Q: The target is the bacterial twitching motility protein PilT.

Target sequence: MTVDFVDANILLYAYDVAAGEKHEVASALVDRLWRERRGAFSVQVLQEFYVSATRKIAKTMGPDVAVDTLKNLVRWRVHSPLPDDVIAAATLSSRHRLSFWDAMIVRSAAELRCDTLWTEELNDGQVIEGVRVANPFAHT

Starting binder: DEDEDFIERQAKKFAKAIGKDPDKKKHVDKFKKAVAKMLEKLSAFDLWVILVAFHQQQAGKSQEKFLKNFDELEKLVLEGKTVKELEKWVLEN

Folding the sequences together gives this model.
């Protein structure tokens, strides 16, 4: 069974019904991963999702709705970083010239043995630590 | 199972939204039946997205308007409206 890691921006588009084609693409991706039970996140993704969904998007979620959404999302595979993951991400950040936060995401996807990391960030098609980066919007 | 937990949580939120005690079975049963029927027409994820948007849109509206809009949303789902049509209706109502 393959596992795909989804970053926070993809999740935000999937819940932003007003985001046009990016919403349609992201919601279809997340729905497929949900039905196939192949989706994954990290604690960092959930943290970023909560902050953005409650504070940054044009039509914010109320806190009760956001918490309920998190309760659904934690049913996926969720990587909980350990202190050694921070050290590994720092090394990964230097080696691949990533921001530290992007390196944490890649590290989490690698620790869950994900085949694909779905993100708008990083270079589409790049392979880092055995994880293929894919931008779902690259052809939209 | 996972659908049962989702149905229960949504039904309790709807009961609370119209001023009913969400811990009383009689208050949530209508909504549990409605959500279960909607899951026959929509994937769980699509329904979650639509219900999140619905709660966002109904924020600040009266309990009477919330219930009227919930009943209309249920009707549109059961009529087989597409996800895109349902999302548009939610944003407009």

A: Every structure and effect discussed here is a prediction, and none rests on binding measurements.

Q: With the starting binder as the template, what does F45R do?

A: Predicted affinity decreases sharply. The binder's F45, on helix 3, rests against the target's A14, Y15, S27, V30 and D31, and with arginine no reliable complex emerges. This largely nonpolar patch probably accommodates a charged group poorly.

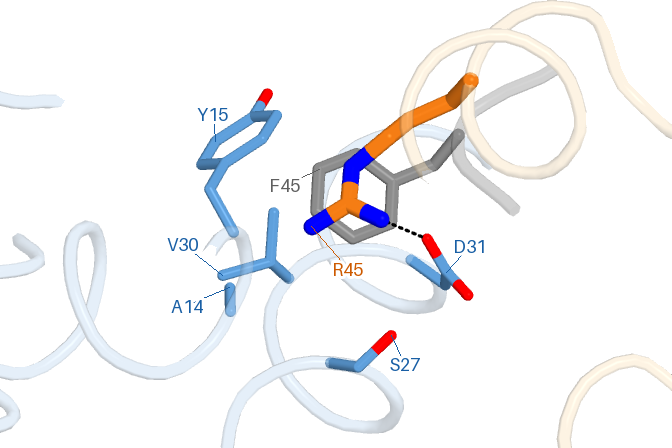
F45R is shown with the old side chain in gray, the new one in orange, and target residues A14, Y15, S27, V30 and D31 in blue. These views use one predicted model apiece and draw its polar contacts as dashes; the text counts only contacts that most of the models share.

Q: What about F45H together with Q56R?

A: Predicted affinity decreases. Histidine keeps much of the packing and hydrogen-bonds to target S27, but loses target A14. Farther along helix 3, R56 retains the hydrogen bond to the backbone of target K59 but leaves target M61. Binder V52 also loses target Y15, although binder W48 gains contacts. Poorer nonpolar packing may be responsible, through either mutation.

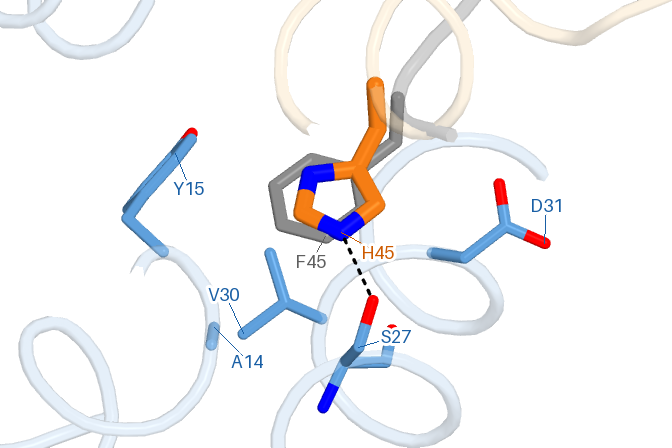
F45H is shown among target residues A14, Y15, S27, V30 and D31.

Q: How does V49L fare?

A: It brings a large decrease in predicted affinity. V49, on binder helix 3, lies against target Y15, and the leucine variant cannot be placed with confidence. Both side chains are hydrophobic, so size or shape is the likely problem.

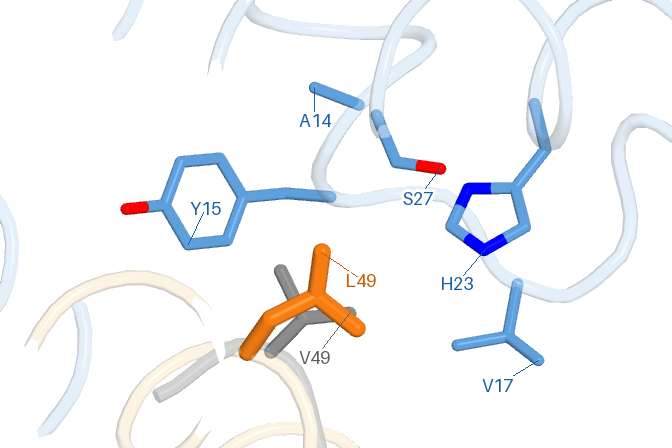
V49L appears with target residues A14, Y15, V17, H23 and S27.

Q: And E2Q with E87L?

A: Predicted affinity decreases steeply. In the template, E2 on helix 1 forms a salt bridge with target R37, while E87 on helix 5 touches target V17 and hydrogen-bonds to target H23. The variant has no dependable bound structure, and this pair alone cannot show which mutation matters.

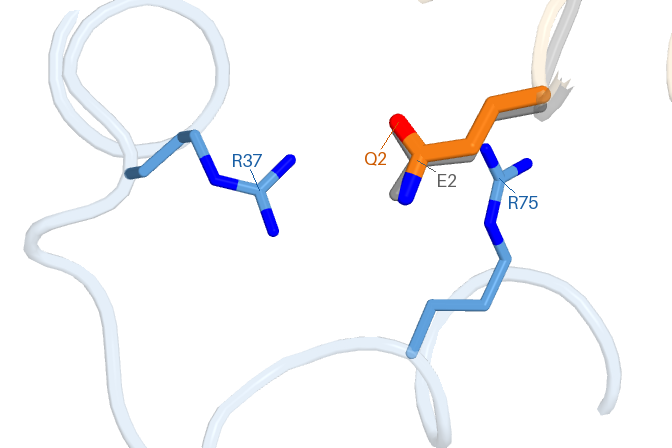
E2Q is drawn with target residues R37 and R75.

Q: What happens with Q10Y and S43N?

A: There is a large decrease in predicted affinity. Binder Q10, on helix 1, hydrogen-bonds to target D68, and binder S43, in a loop, does so to target D31. Bulkier replacements may not fit these polar contacts, but without a trustworthy complex that remains a guess.

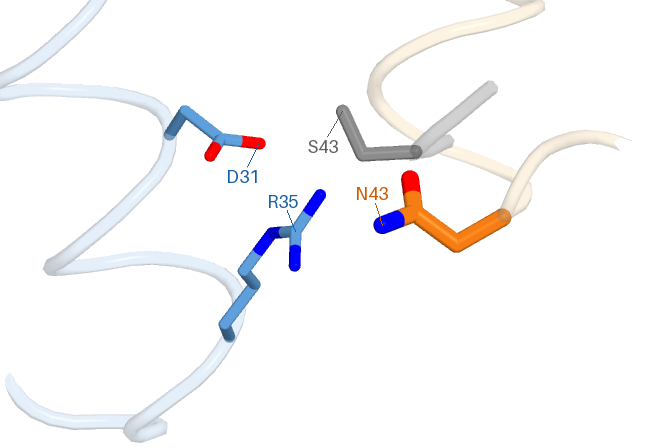
S43N is shown with target residues D31 and R35.

Q: What does E87L do alone?

A: Predicted affinity again decreases sharply, with no convincing binding arrangement, so this mutation is damaging even without E2Q. Leucine's side chain cannot hydrogen-bond to target H23, which suggests that nonpolar packing is not enough here.

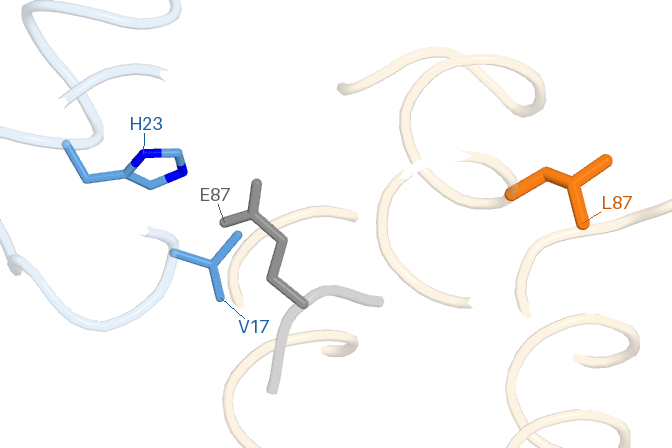
E87L, laid onto the template's pose, is shown with target residues V17 and H23.

Q: How about F45D?

A: Predicted affinity decreases greatly, and the binder finds no reliable placement. Aspartate removes the ring that covers the patch around target Y15 and V30, and it would probably bring a negative charge close to target D31.

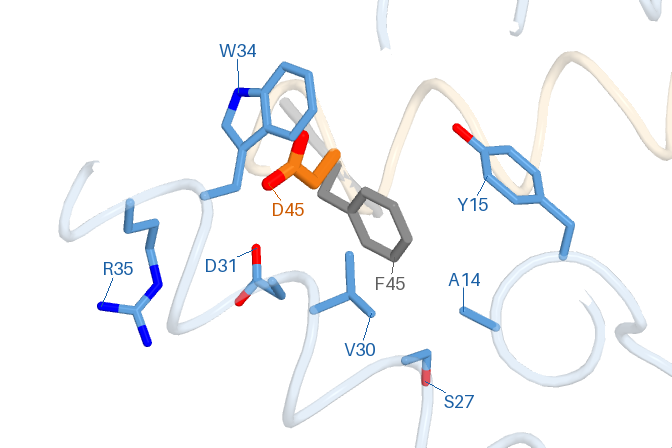
F45D, laid onto the template's pose, appears with target residues including Y15, V30, D31 and W34.

Q: What is the effect of K13L?

A: Predicted affinity increases, and this variant becomes the template. On binder helix 1, lysine forms a salt bridge with target D68. Leucine gives that up but lies against both D64 and D68 of the target, and binder K16 now reaches D64 too. The broader packing seems to outweigh the lost charge pair.

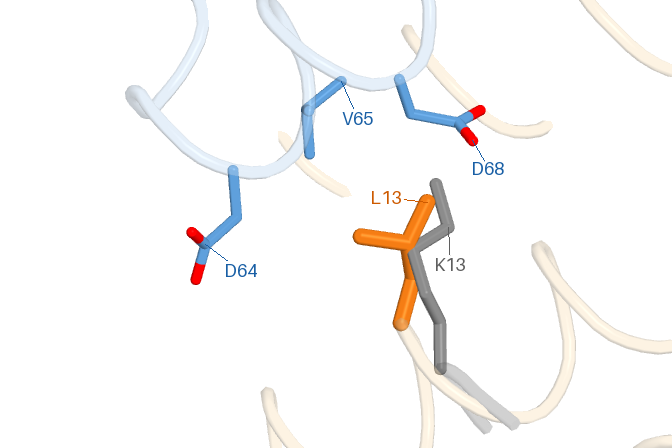
K13L is drawn with target residues D64, V65 and D68.

Q: From there, what do L13M and E87D do?

A: Together they decrease predicted affinity substantially. Methionine touches target D68 but no longer D64. The shorter aspartate keeps its contact with target V17 and the hydrogen bond to target H23, yet stops packing against that histidine. Either loss could contribute.

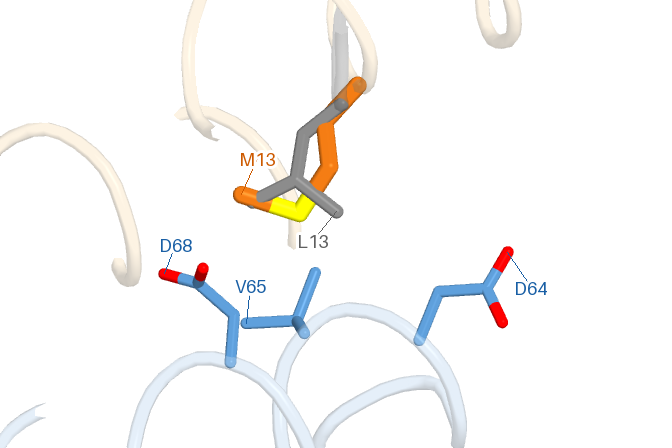
L13M is shown with target residues D64, V65 and D68.

Q: And R9Q combined with A53L?

A: Predicted affinity decreases. On binder helix 1, glutamine hydrogen-bonds to target D68, N72 and R75, but lacks arginine's salt bridge to D68. On helix 3, leucine touches target V17 as alanine does, while binder L91 loses target A18. The cost may come from the missing charge pair, the added bulk or both.

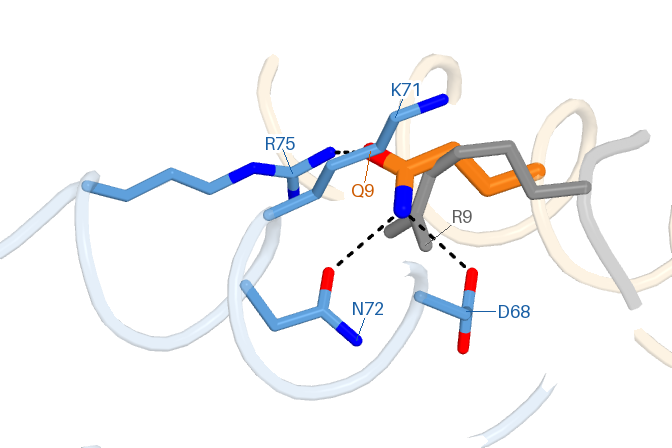
R9Q appears with target residues D68, K71, N72 and R75.

Q: How does W48D fare?

A: Predicted affinity increases greatly, making this the new template. The tryptophan on binder helix 3 lies against target Y15, W34, T69, N72 and L73. Aspartate still touches Y15 and hydrogen-bonds to both Y15 and N72, while binder F45 gains contact with target W34. A small hydrogen-bond acceptor apparently suits this site better than a bulky ring, despite the nearby negative charge of target D68.

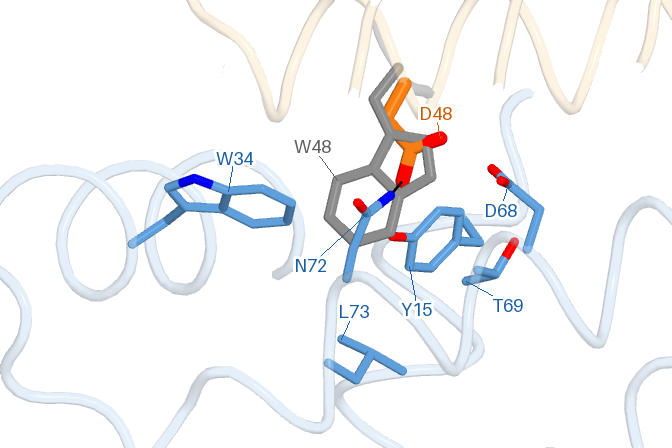
W48D is shown among target residues Y15, W34, D68, T69, N72 and L73.

Q: What about R9D with E87Y?

A: The pair causes a steep decrease in predicted affinity. Binder position 9 loses its salt bridge to target D68 and its contacts with target K71 and N72, and now sets one negative charge near another. Tyrosine preserves the contacts with target V17 and H23, though binder L91 leaves target A18. Repulsion is a plausible cause, but the tyrosine may share the blame.

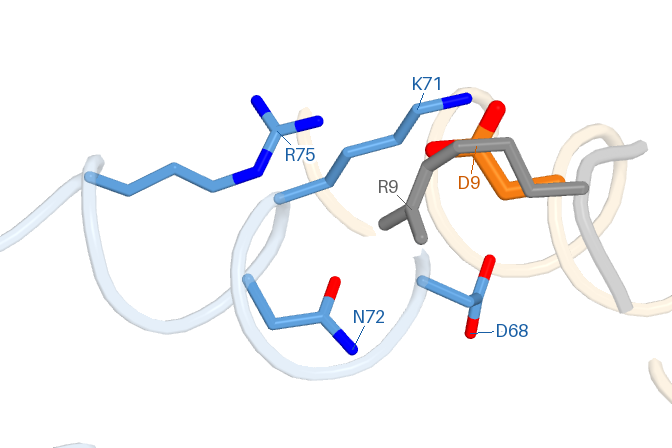
R9D is drawn with target residues D68, K71, N72 and R75.

Q: What follows from A44L and D46Q?

A: Predicted affinity increases, and both helix 3 mutations join the template. Leucine, like alanine, sits against target W34, but offers more nonpolar surface. Glutamine only grazes target D31 and removes a negative charge beside it. Binder E2 also gains a hydrogen bond to target W34. Better packing and reduced repulsion could each help.

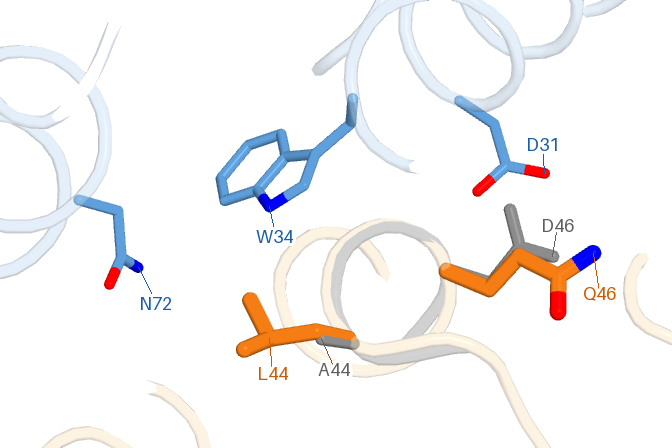
A44L and D46Q appear with target residues D31, W34 and N72.

Q: What does F45L do?

A: Predicted affinity is essentially unchanged, so the template keeps F45. Leucine loses target A14 but still meets Y15, S27, V30, D31 and W34. Set beside the arginine, histidine and aspartate variants, this suggests that hydrophobic character matters more here than an aromatic ring.

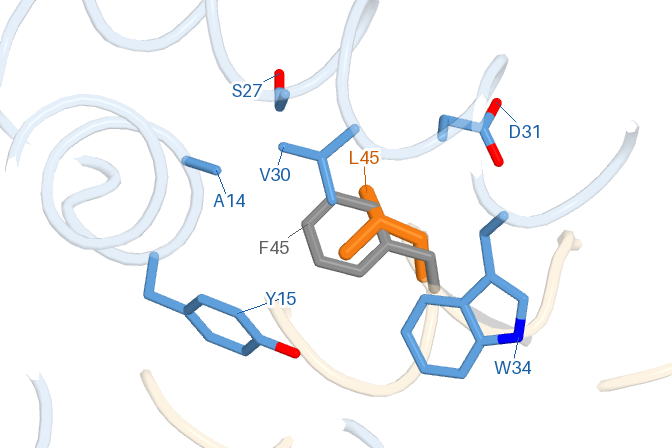
F45L is shown among target residues A14, Y15, S27, V30, D31 and W34.

Q: And Q46K with Q57Y?

A: Predicted affinity holds about level, and neither helix 3 mutation is kept. Lysine makes fuller contact with target D31. Tyrosine trades a hydrogen bond to target K59 for packing against it, while binder Q56 stops packing there. These changes may be minor, or they may cancel.

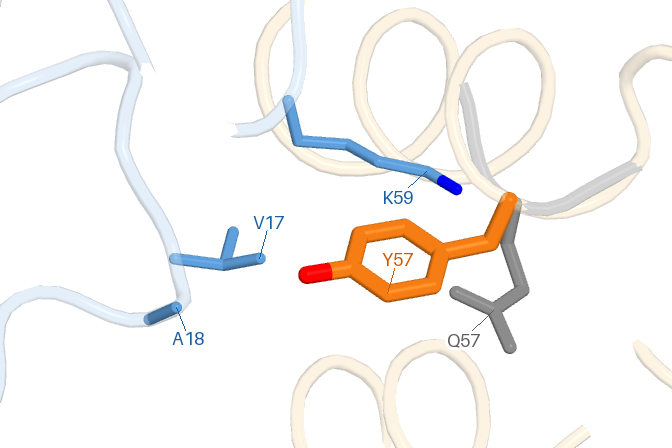
Q57Y is drawn with target residues V17, A18 and K59.

Q: How does R9H fare?

A: It makes little difference to predicted affinity, and the template retains R9. Histidine touches target K71 but gives up the salt bridge to target D68 and the hydrogen bonds to that residue's backbone and to target N72. The contacts do not explain why this costs so little.

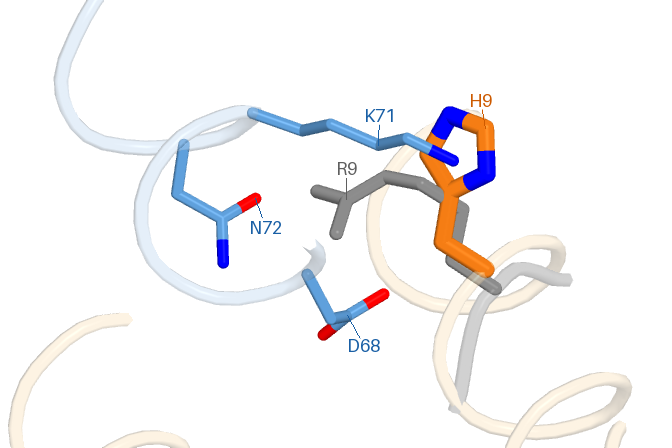
R9H appears with target residues D68, K71 and N72.

Q: Which design ranks best overall?

A: It is the template carrying K13L, A44L, D46Q and W48D, whose predicted affinity is far above that of the starting binder.

Its sequence: DEDEDFIERQAKLFAKAIGKDPDKKKHVDKFKKAVAKMLEKLSLFQLDVILVAFHQQQAGKSQEKFLKNFDELEKLVLEGKTVKELEKWVLEN

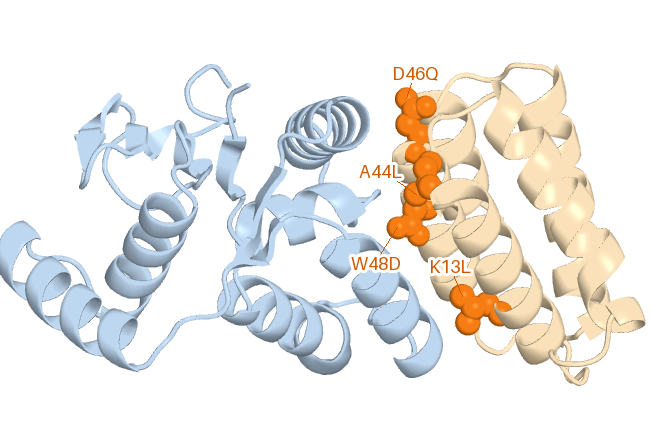
The whole final complex is shown with the target in pale blue, the binder in pale orange, and the side chains that differ from the start as orange spheres.

Q: What does this target want from a binder?

A: The predictions favor a hydrophobic face on binder helix 3, with phenylalanine or leucine at 45 against target Y15 and V30, and valine at 49 against Y15. Beside these, they favor aspartate over tryptophan at 48, hydrogen-bonding to target Y15 and N72. Leucine at 44 on target W34 and neutral glutamine at 46 near target D31 are favored as a pair.

On the flanking binder helices, the preferred residues are leucine at 13, along target D64 and D68, and glutamate at 87, reaching target H23. Position 9 accepts arginine or histidine, so its salt bridge appears dispensable.

The predictions argue against a charge at binder position 45 and against leucine at 49 or 87. Aspartate at 9, close to target D68, also looks best avoided, although that evidence comes only from a paired mutation.